Q: What chemical problem does this site pose for a binder?

A: The target, a sulfotransferase family protein from Alphaproteobacteria, presents arginines and lysines alongside exposed hydrophobic side chains, so a binder faces both charged and greasy surfaces. All structures and binding effects here come from computation rather than measurement.

Q: The target sequence is: MACIIITGAARGGTSLVAGICDAVGIPMGKGGPRFENPYLQWAVLADRWDVVAELVKIIDAQEPLWGWKLPALHKNLHRVSGLLINPRYVFVLKDPVTVARRRADPGDAPHFARMIKRSALTQQAMADFALQTQSPTLFVSYDETMRNMEAGISTIARYCDLDQVDAKLIATKLLNSHRDYINGVKYPRLLSTLDKRLSRICNDAGVFAPLPKSDV

The starting minibinder, 67 residues long, is: MKDKNGKTLSEQLYDVLEEFAALNGNEVDTDSTTEFFETEEEDLTPKERELRKKGLKLFNKLFPDKK

Co-folded model of the target and the binder:
């Protein structure tokens, strides 16, 4: 079984890569918006790695290929790698000036410089892990992918051993139907049998996924 | 478990996360939640620090087993 792990800085383009993975047919989870698995997310936030391990084992046993998007996972890459049988990493990079503008005014030079430094440290951590791991790694530029979506989709599909992907068609869908594609996951869905098992494990362990009240 | 308005601790935390995300024009997702928990205090505005303090109190009530 293989898990595609997608990570990078917050606002660093991981949602684009997760969306590409979803569009090419990789299961990304069903309980949250923007291709996220809320059970894994909240177990990690609660520092319950015993629960994370149990969730991963169940997903890995049922899915021959699945994806896990978790921004800023670089602090926990060694813990994540120890839980998975066949991890494949996708490290997403985005222009650090663009990322810094989300948090800091360029006129506040010390704050802006700290945001630039934070991006550099995140990139260093991912590169250091890539040099040490025996698992496959792929570095993806958000900025290059946005300039040539078809090529970015083809690179990711090839990395995931998916050879029946029409990258041009998928690129057209993602670029032209963005609002409609997002609306397709707008409302909470009934949990699948797998998602119900994950939810029960979390609830029994005292780890639960907060969701919007209106999403039942 | 519920406040005076009938909200659970989970709902109260979600409201805090939603307000934090909205200060930056965002919705609640993995990115904004990561920013909420992991941004260094010196990089938060005073309003964001206030929200994080409130949210961490709620989070610690929800997950009291943290050491």
């Amino acid at each position: 079984m293989a898990c595609i792990i997608i990570t990078g800085a917050a606002r660093g383009g991981t949602s684009l890569v997760a969306g590409i993975c979803d569009a090419v047919g990789i299961p990304m989870g069903k309980g949250g918006p923007r291709f996220e698995n809320p059970y894994l997310q909240w177990a990690v936030l609660a520092d319950r790695w015993d629960v994370v391990a149990e969730l991963v084992k169940i997903i890995d046993a049922q899915e021959p290929l699945w994806g896990w998007k978790l921004p800023a996972l670089h602090k926990n890459l060694h813990r994540v790698s120890g839980l998975l049988i066949n991890p494949r990493y996708v490290f997403v990079l985005k222009d650090p000036v663009t990322v810094a503008r989300r948090r800091a005014d360029p006129g506040d030079a010390p704050h802006f410089a700290r945001m630039i430094k934070r991006s550099a440290l995140t990139q260093q951590a991912m590169a250091d892990f890539a040099l040490q791991t025996q698992s496959p790694t792929l570095f993806v530029s958000y900025d290059e992918t946005m300039r040539n979506m078809e090529a970015g989709i083809s690179t990711i599909a090839r990395y995931c051993d998916l050879d029946q992907v029409d990258a041009k068609l998928i690129a057209t869908k993602l670029l032209n139907s963005h609002r409609d594609y997002i609306n397709g996951v707008k409302y909470p869905r009934l949990l699948s049998t797998l998602d119900k098992r994950l939810s029960r494990i979390c609830n029994d362990a005292g780890v639960f996924a907060p969701l919007p009240k209106s999403d039942v | 478990m519920k406040d005076k308005n009938g909200k659970t601790l989970s709902e109260q935390l979600y409201d805090v996360l939603e307000e934090f995300a909205a200060l930056n024009g965002n919705e609640v997702d993995t990115d904004s939640t990561t920013e909420f928990f992991e941004t260094e205090e010196e990089d938060l505005t005073p309003k964001e620090r206030e929200l994080r303090k409130k949210g961490l109190k709620l989070f610690n009530k929800l997950f009291p087993d943290k050491k």

Does the variant with L17F and D43E outperform this design?

A: No, it is predicted to underperform. Binder Leu17 rests against target Trp42, while binder Asp43 touches target His111 and Met115 and pairs with Arg114. Both replacements are larger, but the variant has no reliable pose, and neither mutation can be singled out.

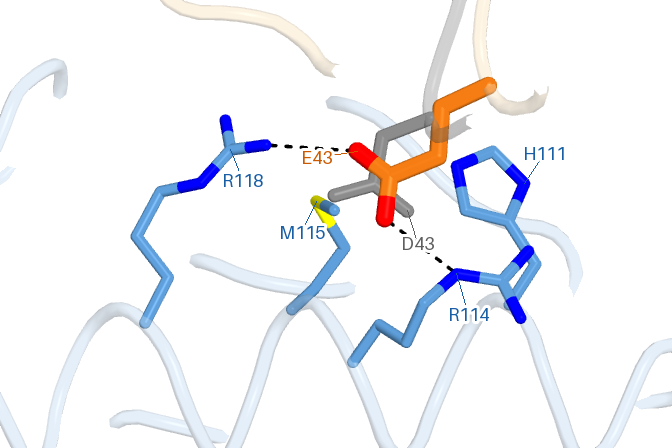
D43E near target His111, Arg114, Met115 and Arg118, with the old side chain gray, the new one orange and target residues blue. Here and below, any dashes link polar atoms that lie close in one sampled model; only those that persist from model to model count as bonds in the text.

Q: Would N26D with T30S be an upgrade?

A: Yes, a predicted upgrade, and it becomes the parent sequence. In a binder loop, Asp26 turns asparagine's hydrogen bonds with target Arg11 and Arg102 into salt bridges. Ser30, in the second helix, keeps threonine's hydrogen bonds to target Glu36 but leaves Leu70. Charge pairing plausibly helps, though the mutations share the credit.

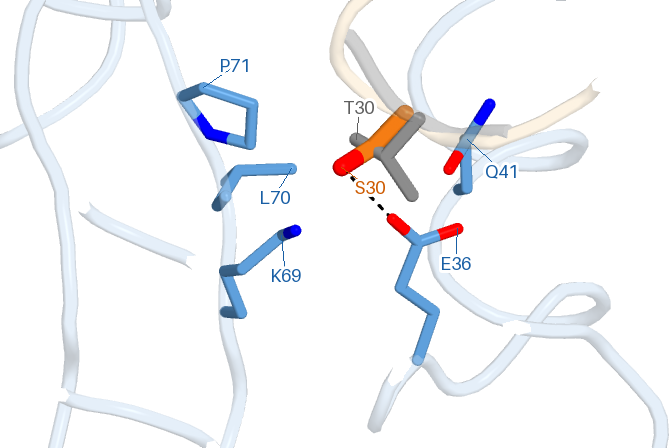
T30S beside target Glu36, Leu70 and Pro71.

Q: Should I worry about L17Y?

A: Yes, binding is predicted to worsen sharply, and no dependable pose emerges. Leucine on the binder's first helix meets target Trp42, where a bulky ring with a hydroxyl may not fit.

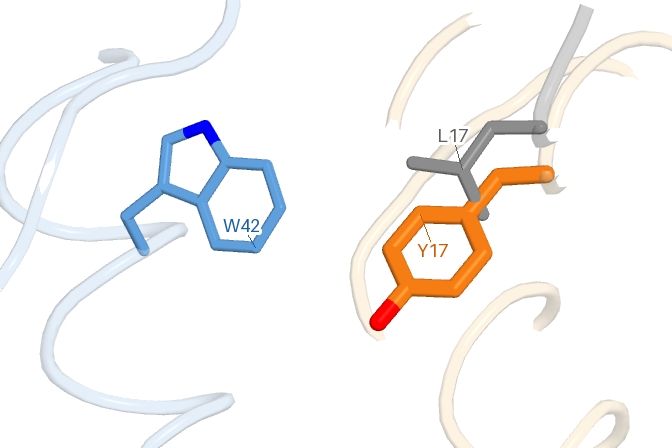
L17Y beside target Trp42.

Q: Does D29L leave binding unchanged?

A: No, predicted binding goes down. The loop residue Asp29 forms a salt bridge with target Arg34, despite lying near the negative Glu36. With leucine the binder shifts: position 29 meets target Leu16 and Tyr181, and the links from binder Asp26 to Arg11 and Ser30 to Glu36 disappear. The aspartate may help hold the loop in place.

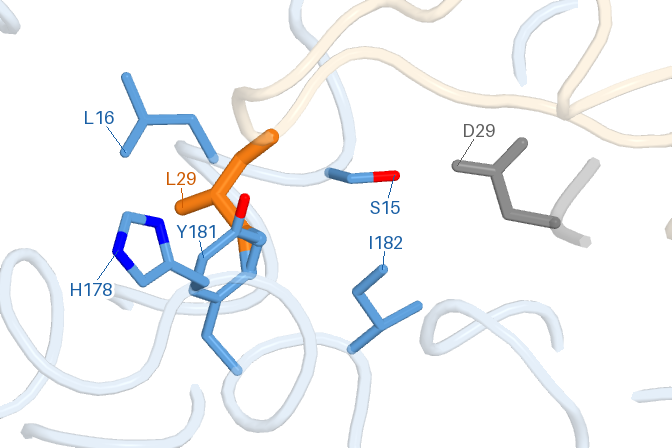
D29L near target Leu16 and Tyr181, with the old binder laid onto the new pose.

Q: Does S30Y reduce affinity?

A: Yes, it greatly reduces predicted affinity. Tyrosine reaches target Gln41 and Leu70 and keeps the backbone hydrogen bond to Glu36, but loses serine's side-chain bond. Binder Thr34 and Phe37 also lose contacts, suggesting that the ring displaces the helix.

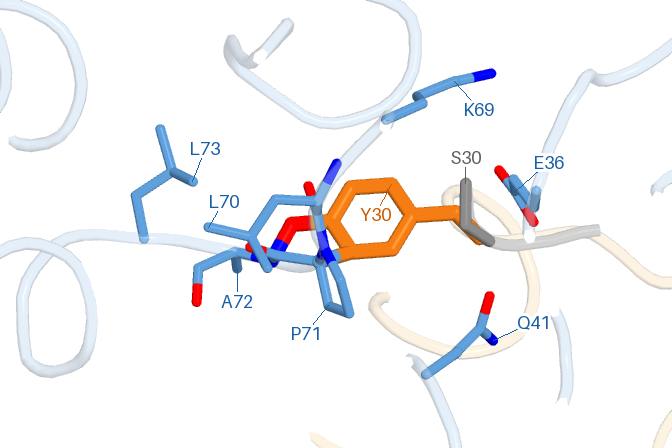
S30Y among target Glu36, Gln41, Leu70 and Pro71.

Q: What happens to binding with E38N?

A: It decreases in the prediction. In this parent's model, Glu38 on the second helix only grazes target Ala72, and asparagine grazes Ala72 and Lys75. These contacts explain little, though losing a negative charge near Lys75 may matter.

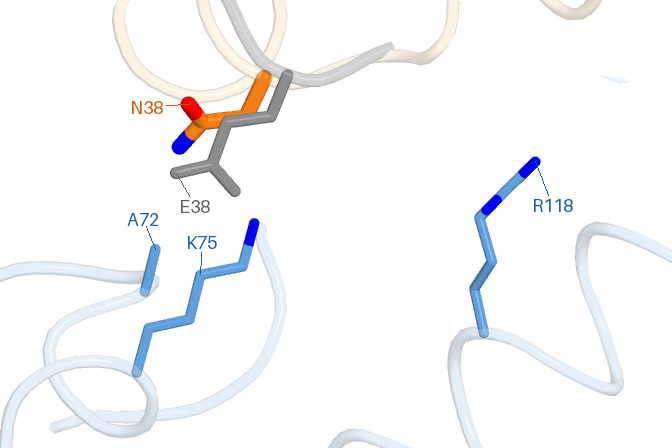
E38N near target Ala72 and Lys75.

Q: Does S10Q outperform the parent sequence?

A: Yes, it is predicted to, and it is carried forward. Serine on the first helix scarcely reaches the target loop from Ala209 to Leu211. The longer glutamine lies against Phe208 and Pro210, probably filling space that serine leaves open.

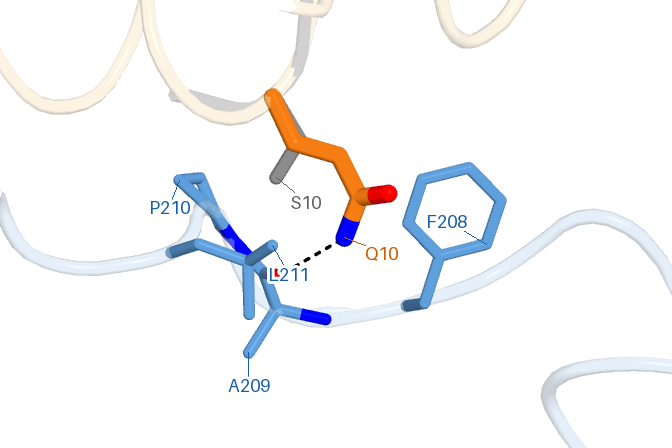
Target Phe208, Ala209, Pro210 and Leu211 around S10Q.

Q: Suppose F37L is swapped in. Is that an upgrade?

A: No, a predicted downgrade. Phe37 on the second helix covers target Trp42 and Leu45, whereas leucine just brushes Leu45. It seems too small to span this hydrophobic patch.

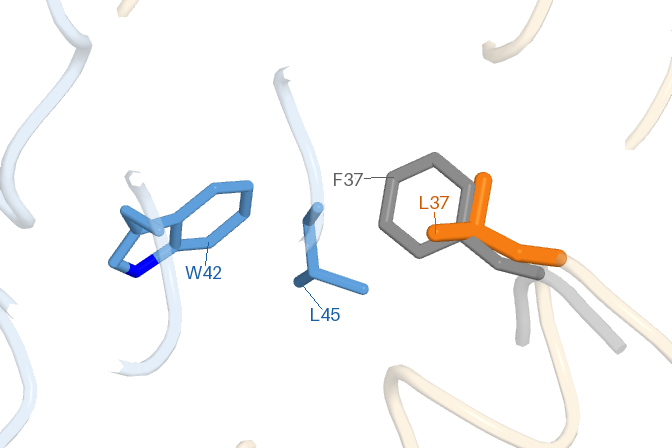
F37L facing target Trp42 and Leu45.

Q: Is S30F cause for concern?

A: Yes, modelled binding is far worse. Phenylalanine adds contact with target Gln41, Leu70 and Pro71 but gives up serine's side-chain hydrogen bonds, here to Glu36 and Lys69. As with tyrosine, added bulk appears a poor trade for a small hydroxyl side chain.

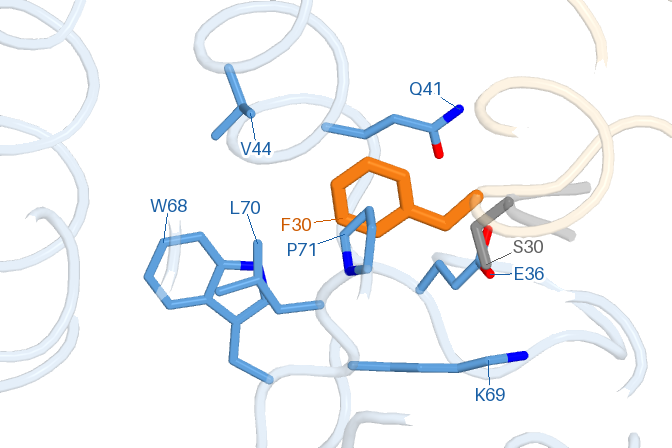
S30F among target Glu36, Gln41, Lys69, Leu70 and Pro71.

Q: Do L17Q and K67L together leave binding unchanged?

A: No, predicted binding falls steeply, leaving no trustworthy pose. Glutamine replaces the hydrophobic partner of target Trp42 with a polar one, while the binder's terminal Lys67 has only marginal contact with target Asp47. Position 17 is the likelier cause, but it is not isolated here.

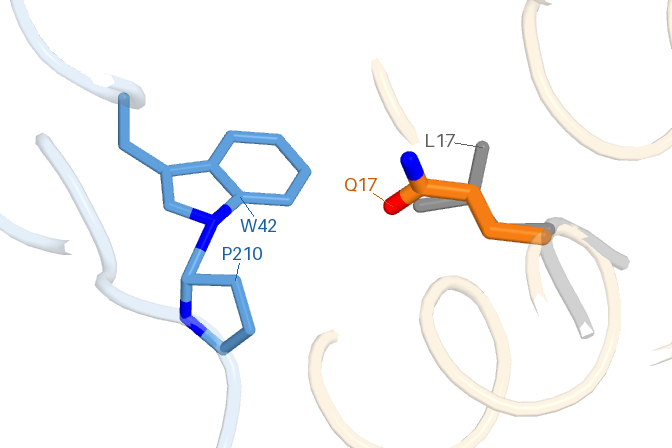
L17Q near target Trp42 and Pro210.

Q: Does D29N with F59Y reduce affinity?

A: Yes, the computed reduction is large. Asn29 still touches target Arg34 but cannot form the salt bridge. On the third helix, Tyr59 hydrogen-bonds to the backbone of target Leu45 but loses phenylalanine's contact with Trp42. Either loss could be responsible.

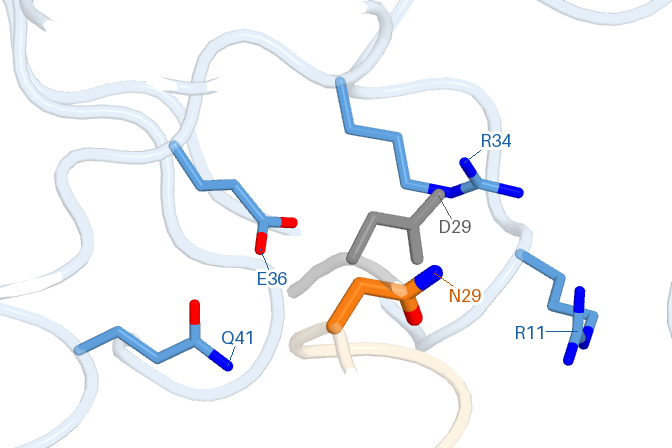
D29N near target Arg11, Arg34 and Glu36.

Q: If E38L is introduced, what happens?

A: Binding is expected to decrease. In the current parent sequence, Glu38 forms a salt bridge with target Lys75. Leucine lies against Ala72 and Lys75 without pairing the charge. As with asparagine, the missing carboxylate is a plausible reason.

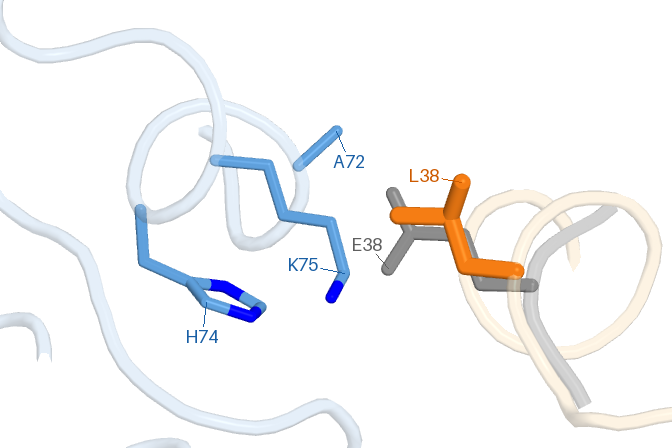
E38L beside target Ala72, His74 and Lys75.

Q: Does the F20E variant outperform the parent sequence?

A: No, it underperforms in the model. From the first helix, both side chains make only glancing contact with target Arg103, so the new acid gains no salt bridge. Binder Thr39 loses its contact with Arg103, but the cause remains unclear.

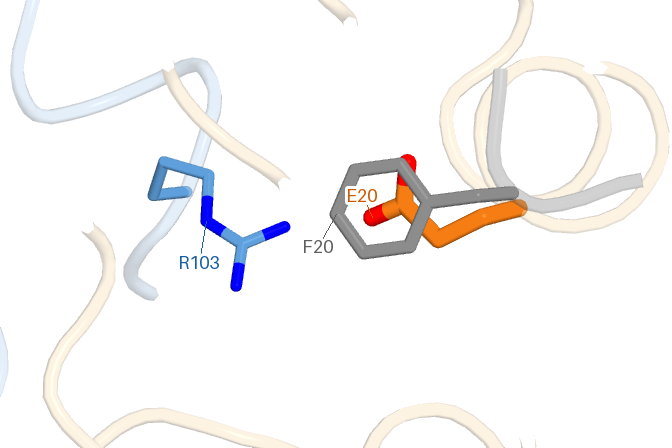
F20E near target Arg103.

Q: Would swapping in E40P and L44F be an upgrade?

A: Yes, a computed upgrade, and both join the parent sequence. In the loop after the second helix, Glu40 and Leu44 hardly reach target Arg118 and Arg103, respectively. Pro40 and Phe44 settle against them. Proline may stiffen the loop, and an aromatic ring suits arginine's flat, charged end, but their separate contributions are unknown.

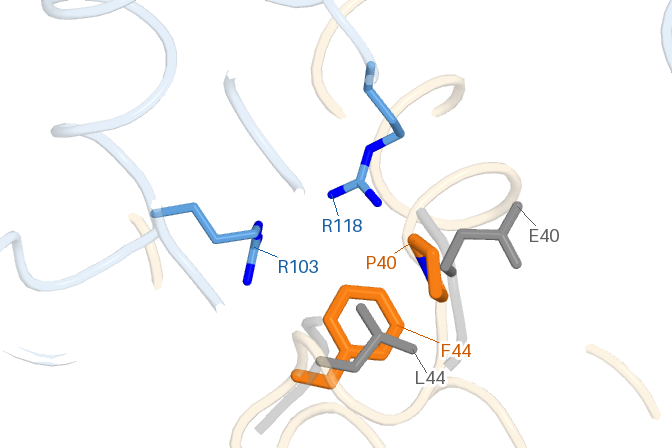
E40P and L44F with target Arg118 and Arg103.

Q: Should D31S with E38I worry me?

A: Yes, binding is predicted to worsen greatly, with no credible pose. Asp31 on the second helix hydrogen-bonds to target Ser15 and the backbone of Arg11, and pairs with Lys69, while binder Glu38 pairs with Lys75. Removing both acids probably costs too much, though their shares cannot be separated.

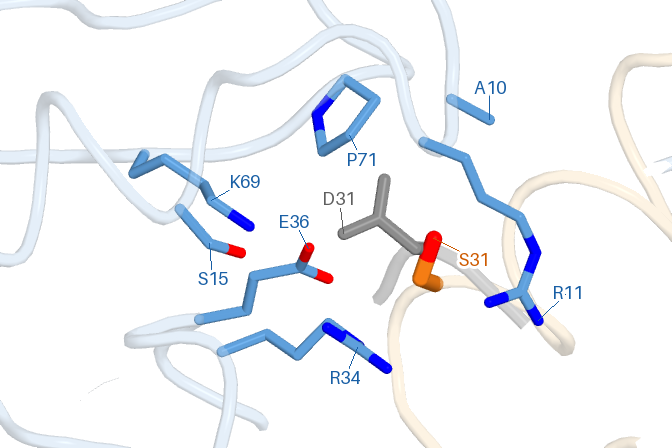
D31S near target Arg11, Ser15 and Lys69.

Q: Does K66A leave binding unchanged?

A: No, predicted binding goes up, and the mutation is kept. Near the binder's end, Lys66 touches target Ala46 and Asp47, with no salt bridge. Alanine retains only Ala46. The contacts do not explain the gain, though shedding a positive charge may suit this basic site.

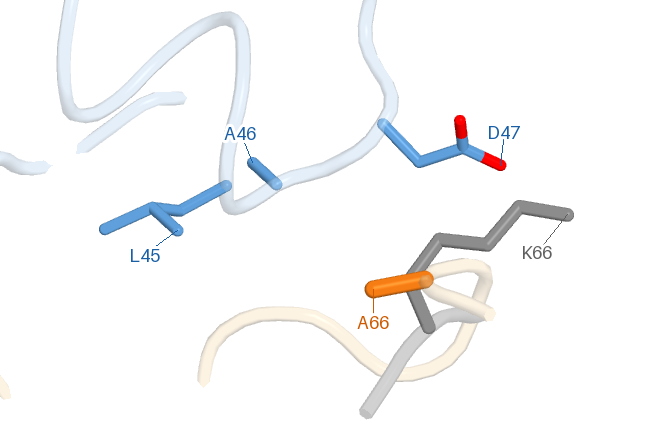
K66A beside target Leu45, Ala46 and Asp47.

Q: Which design is best overall?

A: The one carrying S10Q, N26D, T30S, E40P, L44F and K66A. It is predicted to bind far better than the start, with a confidently modelled interface. Its sequence is: MKDKNGKTLQEQLYDVLEEFAALNGDEVDSDSTTEFFETPEEDFTPKERELRKKGLKLFNKLFPDAK

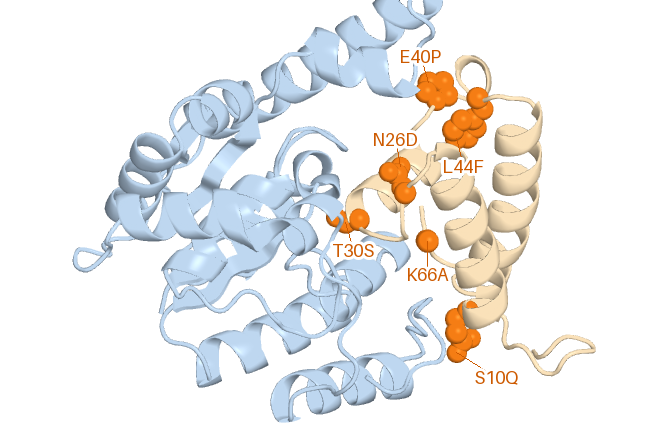
The final complex, with the target pale blue, the binder pale orange and side chains that differ from the start as orange spheres.

Q: What does this target want from a binder?

A: The predictions favor hydrophobic cover for target Trp42, supplied by binder Leu13, Leu17, Phe37, Phe59 and Phe63, with Gln10 and Tyr14 lying along the target loop around Pro210.

They also favor acids placed where they can pair: binder Asp26 with target Arg11 and Arg102, Asp29 with Arg34, Glu38 with Lys75, and Glu42 and Asp43 with Arg114. Binder Asp31 holds the backbone of target Arg11. Position 30 suits a small hydroxyl side chain facing target Glu36, while binder Pro40 and Phe44 together suit target Arg118 and Arg103, and alanine is enough at 66.

The models argue against aromatic rings at binder position 30, replacing Leu17 with bulky or polar residues, shrinking Phe37, and removing the charge at 29 or 38. An extra acid that finds no partner, as at position 20, is not favored either.